The starting design was an 86-residue minibinder lying against the flagellum-specific peptidoglycan hydrolase FlgJ, a bacterial enzyme. All structures and outcomes described here are predictions from a structural model, likely but unverified by experiment.

Target sequence: MLKTKFPVAFICLFFIVTPISAQRLSALTYVKANKDRAIAFMHQFGLPASIILAVAMHESAHGNSKIARHLNNHFGIKGPNRNRRIRSAYKDYESVDESYLDFVHCLQTRPAFQQLFDKYPINDYQSWVKGIARGGYAGSRQWARQVINMIERYHLDELDSIPGQKIMQ

Starting design: MLLSESKAKKLAKLIKKALKKKFGKKVKKLVLYIASSDSAVVDSDDKLTLKSSSLAPKKGKKMVGPFTAELSDGNSFFVSFQYELE

Predicted complex (target, then binder):
Amino acid sequence: MLKTKFPVAFICLFFIVTPISAQRLSALTYVKANKDRAIAFMHQFGLPASIILAVAMHESAHGNSKIARHLNNHFGIKGPNRNRRIRSAYKDYESVDESYLDFVHCLQTRPAFQQLFDKYPINDYQSWVKGIARGGYAGSRQWARQVINMIERYHLDELDSIPGQKIMQ
Amino acid sequence: MLLSESKAKKLAKLIKKALKKKFGKKVKKLVLYIASSDSAVVDSDDKLTLKSSSLAPKKGKKMVGPFTAELSDGNSFFVSFQYELE
């Protein structure tokens, strides 16, 4: 009869799981995967990288929404959908890059948004977000606050000062 | 500076080759926008590959299209670009 009794309770007491929000981990994973895309588009198109990421994160639930996963739609843009399996009012894209480009194109071409590119500096994300909201991008009064909170919570504004490299060939 | 002049020329050549394969025309002009938040310099010339992404030309303006250059490892960088075909 072999019975050694060590207090298992002491071992369990030292097994503390650090509380990390699953939402925070998902957000940090999305930022890591997409920050260089946002920085490159900032330098190419002249809008804050912070806004590109924060709007994408807000509209796509950090890339985890059905329309993000199945339609590559990270910005909640409505339009043609040729997907045979997921029927939706949301536009489908061949790639995530195309949804990012379509967001930039929307801001560049619609009269409600065009003036932002000349009105506000790249480092003024608050004015940019408020301008996009005033232009009617989303139907929620809290949208601008939620996007600004996304930028501030994850320090996305730090991306707006990162230099890029331009090469002409 | 993320890439040396030599590596930047190699990257541009790879992109021009991919565009010619896709559209059947030579690239007249190419402008690259390269970003890496880690300030990494691409060290391996042998591992530089391109994955196709959005290449659809925009009508009524100079052609604008990102090409995602996803490299083979975690030191990859993002390339966006504008191009003109002959």
């Amino acid at each position: 009869m072999l019975k050694t009794k060590f207090p298992v309770a002491f071992i369990c007491l030292f097994f503390i799981v650090t509380p990390i929000s699953a939402q925070r981990l998902s957000a940090l994973t999305y930022v890591k995967a997409n920050k260089d895309r946002a920085i490159a588009f900032m330098h190419q198109f002249g809008l804050p990288a912070s806004i590109i990421l924060a709007v994408a994160m807000h509209e796509s639930a950090h890339g985890n929404s059905k329309i993000a996963r199945h339609l590559n739609n990270h910005f909640g843009i409505k339009g043609p959908n040729r997907n045979r399996r997921i029927r939706s009012a949301y536009k489908d894209y061949e790639s995530v890059d195309e949804s990012y480009l379509d967001f930039v194109h929307c801001l560049q071409t619609r009269p409600a948004f065009q003036q932002l590119f000349d009105k506000y500096p790249i480092n003024d994300y608050q004015s940019w977000v408020k301008g996009i909201a005033r232009g009617g991008y989303a139907g929620s009064r809290q949208w601008a606050r939620q996007v600004i909170n996304m930028i501030e919570r994850y320090h996305l504004d730090e991306l707006d000062s990162i230099p890029g490299q331009k090469i002409m060939q | 500076m993320l890439l040396s002049e030599s590596k930047a020329k190699k990257l541009a050549k790879l992109i021009k080759k991919a565009l010619k394969k896709k559209f059947g025309k030579k690239v007249k002009k190419l402008v690259l926008y390269i970003a890496s938040s880690d300030s990494a310099v691409v060290d391996s010339d042998d591992k530089l590959t391109l994955k196709s992404s959005s290449l659809a030309p925009k009508k009524g303006k100079k052609m604008v299209g990102p090409f995602t250059a996803e490299l083979s490892d975690g030191n990859s960088f993002f390339v966006s670009f504008q191009y003109e075909l002959e």

The binder held the target in two ways. Its first strand paired with the target's C-terminal tail, with backbone hydrogen bonds running from binder Ile34, Leu32 and Leu30 to target Gln165, Ile167 and Gln169. Its sheet also lay across the target's helices, where binder Tyr33 met His43 and Gln44, and binder Phe78 covered Asp36, Arg37, Ala40, Phe41 and Asp97.

The first round changed leucine 2 to valine, proline 57 to phenylalanine and lysine 59 to isoleucine, and the combination was predicted to improve binding. Neither Pro57 nor Lys59 had touched the target consistently. Now Phe57 lay against the target's Glu98, Leu101 and Asp102, while Ile59 reached its Phe45 and Leu101, and Val2 made a backbone hydrogen bond to its Gln165. Covering the nonpolar patch around Leu101 is a plausible source of the gain, although no substitution was tested alone. All three were carried forward in the running best.

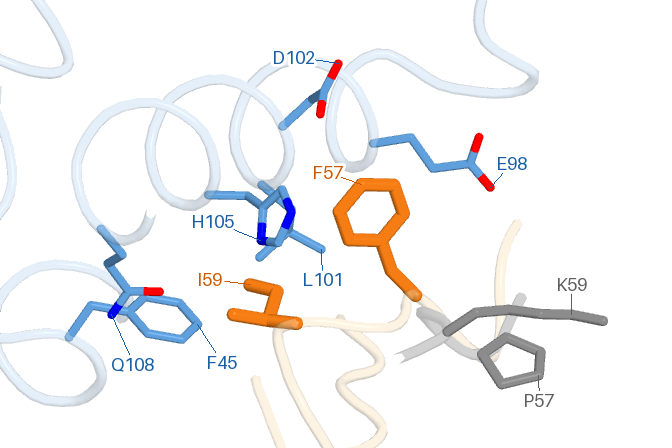
Lysine 59 to isoleucine and proline 57 to phenylalanine near target Phe45, Glu98 and Leu101, with old side chains gray (overlaid on the new pose), new ones orange and target residues blue. Here and below, any dashes link polar atoms that lie close in one sampled model; the text follows the consensus of the predictions, so the two can differ.

Round two combined leucine 3 to histidine, leucine 32 to methionine and phenylalanine 78 to tyrosine, which together were predicted to impair binding. Met32 preserved the contacts of leucine, and Tyr78 kept those of phenylalanine while adding a hydrogen bond to the target's Asp97. His3, however, lost the backbone hydrogen bond to target Gln165. An added hydrogen bond does not guarantee a better design, and the set was dropped.

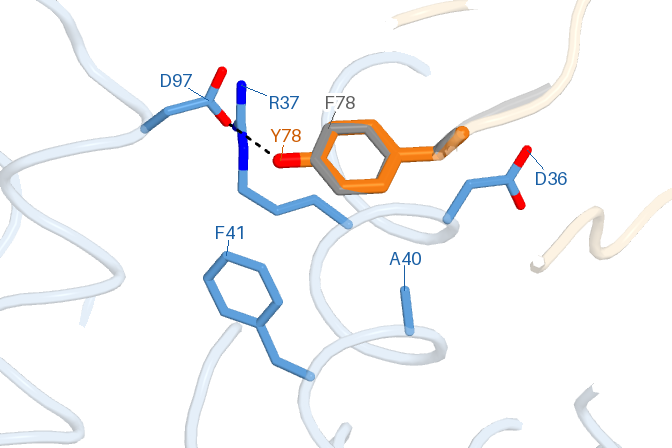
Phenylalanine 78 to tyrosine among target Asp36, Arg37, Ala40, Phe41 and Asp97.

In round three, proline 66 to valine was predicted to improve binding. Valine kept proline's contacts with the target's Phe41 and Asp97 but gave up Leu101, and binder Ile34 regained a contact with target Ile167 lost in round one. The benefit may lie in the binder's sheet, since valine suits a strand and proline lacks a backbone NH. Val66 joined the running best.

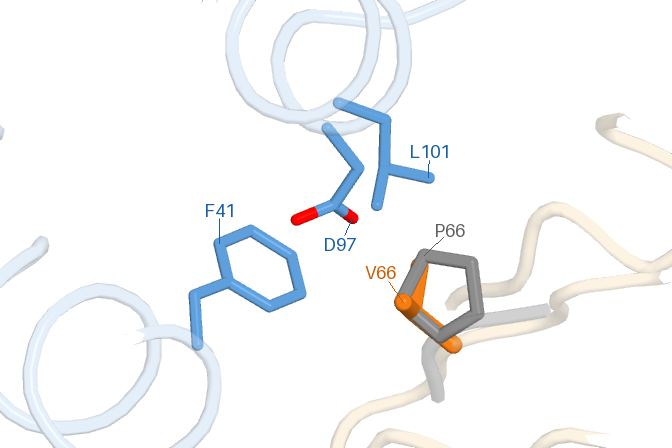
Proline 66 to valine beside target Phe41, Asp97 and Leu101.

Alanine 12 to serine, isoleucine 59 to glutamine and phenylalanine 78 to glycine came together in round four and were predicted to impair binding. Ser12 still touched the target's Gln169. Gln59 traded nonpolar contact with target Phe45, Leu101 and His105 for a hydrogen bond to His105, and Gly78 left nearly all of the ring's footprint uncovered. Either loss of packing could account for the result, and none of the three was kept.

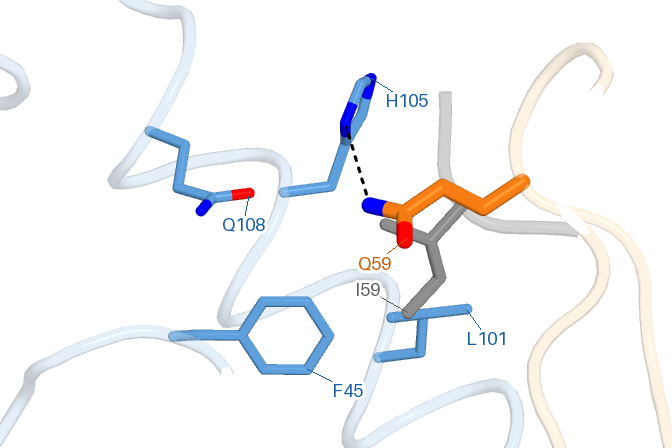
Isoleucine 59 to glutamine near target Phe45, Leu101 and His105, with the old binder overlaid on the new pose.

Round five, alanine 56 to serine, left predicted binding essentially unchanged. This loop position made no lasting contact with the target in either form, and the loss of a few contacts elsewhere had little apparent effect. Alanine stayed.

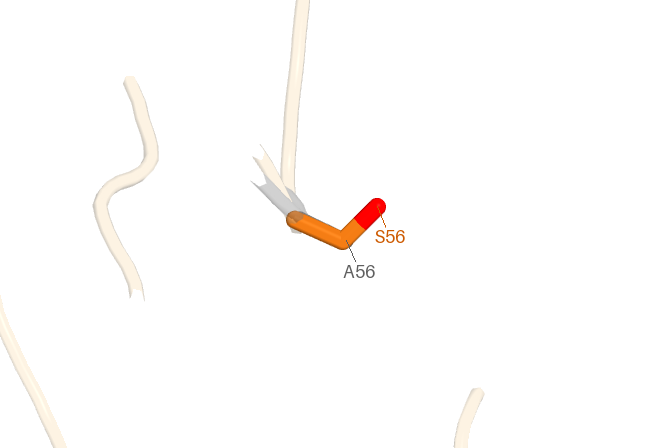
Alanine 56 to serine, with no target residue near enough to be drawn.

For round six, valine 2 to methionine, phenylalanine 57 to histidine and valine 66 to isoleucine were jointly predicted to impair binding. Ile66 touched the same target residues as valine, but Met2 lost the backbone hydrogen bond to the target's Gln165. His57 no longer engaged target Glu98, Leu101 or Asp102, suggesting that a smaller, more polar ring covers this surface poorly. The running best stood.

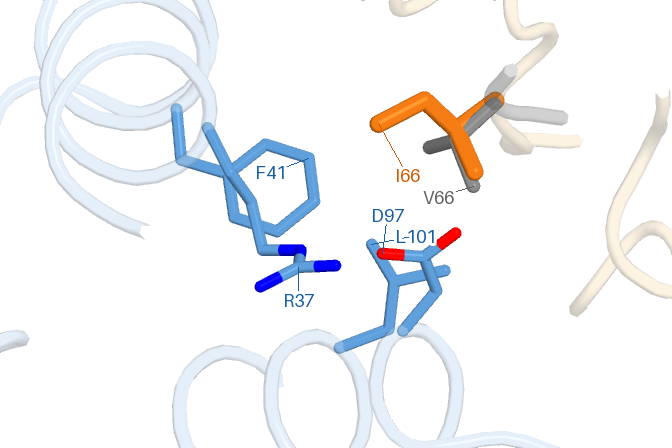
Valine 66 to isoleucine near target Arg37, Phe41, Asp97 and Leu101.

Round seven changed phenylalanine 57 to proline, isoleucine 59 to lysine and phenylalanine 78 to histidine, and was predicted to impair binding severely. The variant could not be placed reliably on the target, so its contacts are unknown. Removing three hydrophobic side chains at once probably left too little to seat the sheet on the target's helices. It was discarded.

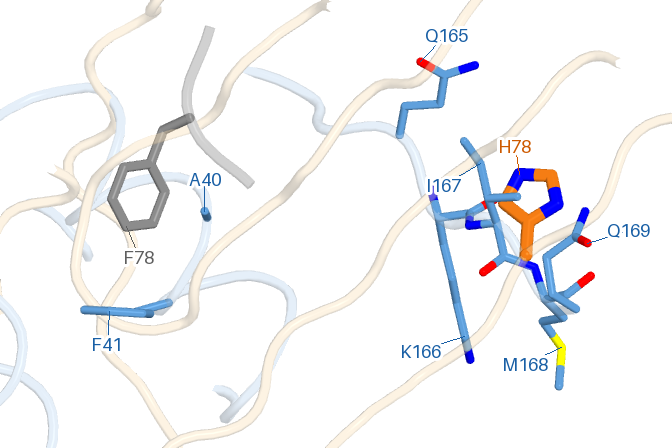
Phenylalanine 78 to histidine, with the variant overlaid on the earlier design's pose and target Ala40, Phe41 and Gln165 to Gln169 drawn.

In round eight, serine 36 to glutamate was predicted to impair binding greatly. Serine had only grazed the target's Asp36, whereas glutamate formed a backbone hydrogen bond with target Pro163 and rested against Pro163 and Gly164. Elsewhere, binder Lys16 gained a hydrogen bond to the target's tail while Val2 lost one, and Ile34 and Ala35 shed some packing. These mixed changes do not explain so large a drop. Serine remained in the running best.

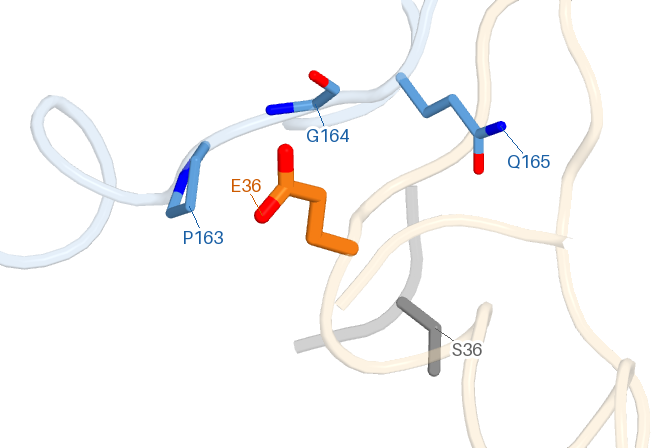
Serine 36 to glutamate beside target Pro163, Gly164 and Gln165, with the old binder overlaid on the new pose.

Round nine paired isoleucine 34 to asparagine with valine 66 to tryptophan, and the pair was predicted to impair binding. Asn34 kept the strand pairing and added a hydrogen bond to the target's Gln165, but lost isoleucine's contact with Ile167. Trp66 left target Phe41 for Ser95 while still touching Asp97, perhaps because it was too bulky for valine's place. Both exchanged nonpolar contacts for more polar partners, and neither was kept.

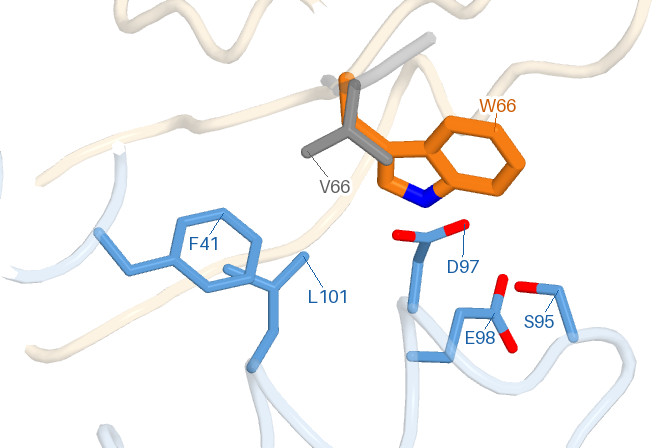
Valine 66 to tryptophan near target Phe41, Ser95 and Asp97.

Tyrosine 33 to leucine, the sole substitution of round ten, was predicted to impair binding sharply. Leucine touched the same target residues, His43, Gln44 and Lys166, so the identity of the neighbors does not explain the drop, though some contacts elsewhere were lost. A broad aromatic ring may fill the space between the target's helix and tail better than a short branched chain. Tyrosine was retained.

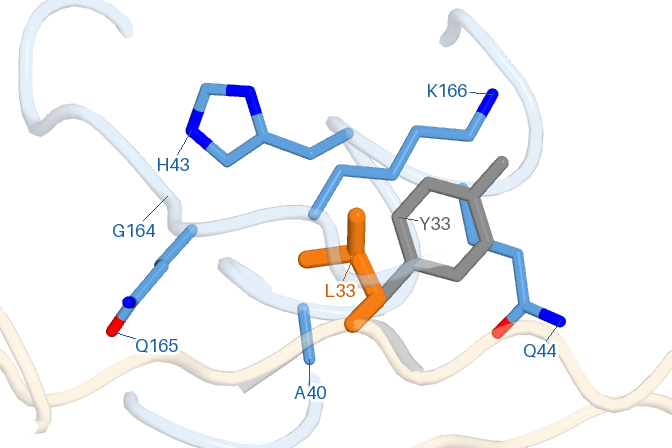
Tyrosine 33 to leucine among target His43, Gln44 and Lys166.

In round eleven, lysine 16 to proline was predicted to impair binding. Lysine had only brushed the target's Gln169, but with proline both that contact and the one from binder Ala12 disappeared. Proline probably distorted the binder helix that carries both residues, and it was rejected.

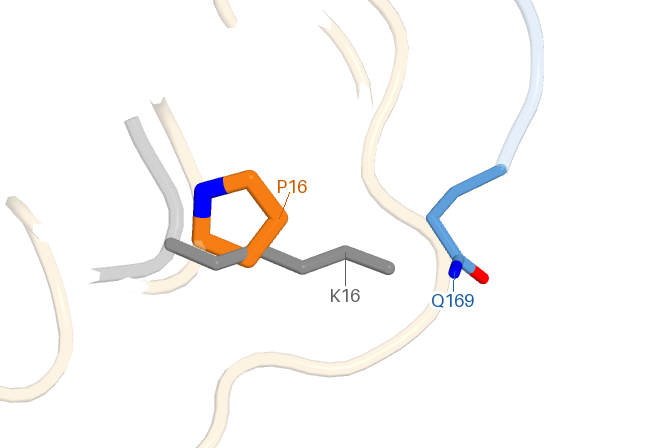
Lysine 16 to proline near target Gln169.

Round twelve brought lysine 16 to arginine, leucine 30 to glutamine and tyrosine 33 to arginine, a set predicted to impair binding strongly. Arg16 lay against the target's Gln169, and Gln30 preserved the backbone bond to it. Arg33 kept target His43 but lost Gln44 and brought a positive charge close to Lys166. Repulsion may have compounded the loss of the ring, although the other substitutions cannot be excluded. The running best was unchanged.

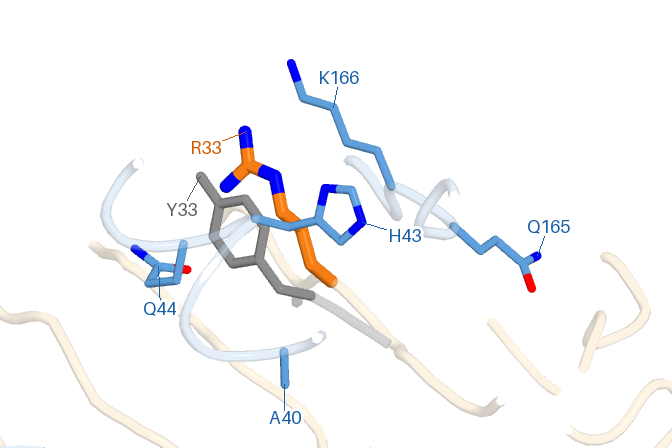
Tyrosine 33 to arginine near target His43, Gln44 and Lys166.

Leucine 3 to glutamine, in round thirteen, was predicted to impair binding. The backbone hydrogen bonds from binder positions 2 and 3 to the target's Gln165 both vanished. Leucine's side chain may help position the binder's N-terminus for those bonds, and it stayed.

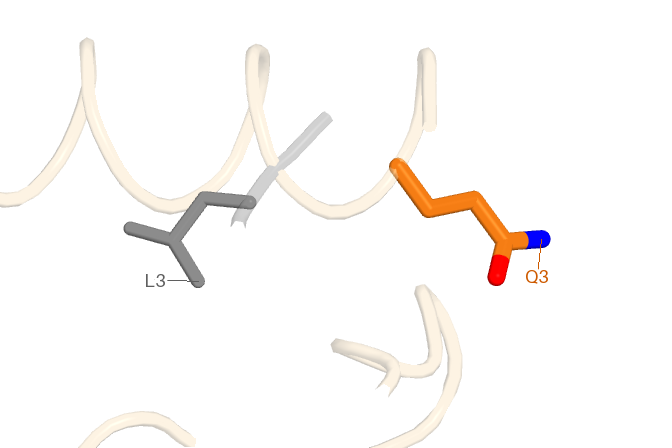
Leucine 3 to glutamine, with the old binder overlaid on the new pose and no target residue near enough to be drawn.

In round fourteen, leucine 3 to phenylalanine, alanine 8 to lysine and leucine 32 to isoleucine were together predicted to impair binding. Phe3 kept the backbone bond to the target's Gln165 and added packing there, and Lys8 still touched target Ile167. Ile32 remained paired with Ile167 but lost its side-chain contact. Poorer nonpolar cover for Ile167 is one possible cause, and the set was dropped.

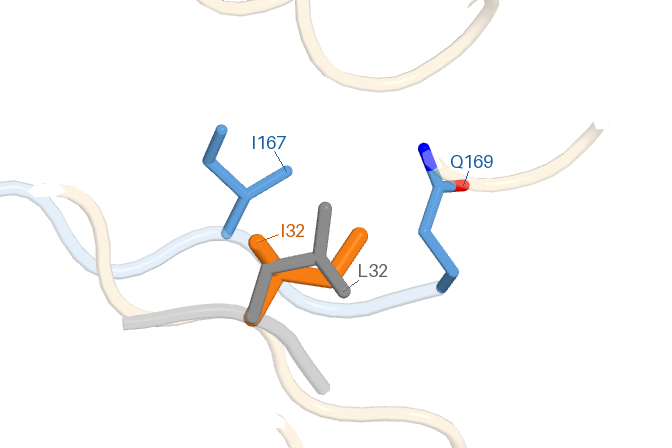
Leucine 32 to isoleucine beside target Ile167 and Gln169.

Round fifteen combined serine 36 to glutamate with phenylalanine 67 to alanine, and the pair was predicted to improve binding. Glu36 again extended the backbone pairing to the target's Pro163 and lay against Pro163 and Gly164. Position 67 had no regular target contact before or after. Since glutamate alone had fared so poorly, Ala67 apparently made the difference, perhaps by letting the binder's fold adjust. The contacts do not show how, and Ala67 was never tried alone. Both were kept.

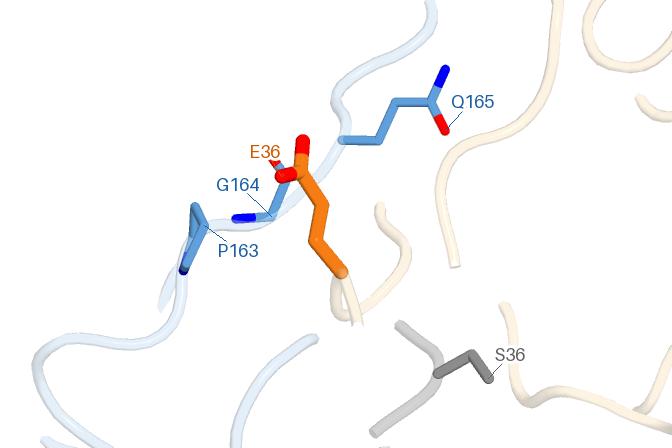
Serine 36 to glutamate near target Pro163, Gly164 and Gln165, with the old binder overlaid on the new pose.

That design was the best overall, carrying Val2, Glu36, Phe57, Ile59, Val66 and Ala67. It had a confidently modelled interface and was predicted to bind far better than the starting design.

Final design: MVLSESKAKKLAKLIKKALKKKFGKKVKKLVLYIAESDSAVVDSDDKLTLKSSSLAFKIGKKMVGVATAELSDGNSFFVSFQYELE

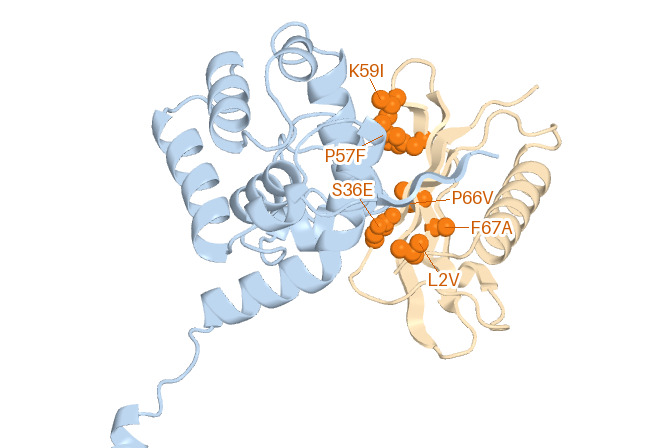
The whole final complex, with the target pale blue, the binder pale orange and side chains that differ from the start shown as orange spheres.

The predictions favor a binder that pairs a strand with the target's tail from Pro163 to Gln169, with Leu3 beside the target's Gln165 and small or aliphatic side chains, Ala8 and Leu32, against its Ile167. They favor tyrosine at binder position 33, between the target's His43, Gln44 and Lys166. Across the target's helices they favor hydrophobic cover: phenylalanine at 78 over Ala40 and Phe41, a compact valine at 66 beside Phe41, and phenylalanine at 57 with isoleucine at 59 around Leu101 and Phe45. Glutamate at binder position 36 was favored only alongside alanine at 67. The predictions argue against losing the ring at 33, placing positive charge near the target's Lys166, putting proline in the binder's helix or at strand position 66, and trading nonpolar packing for isolated hydrogen bonds.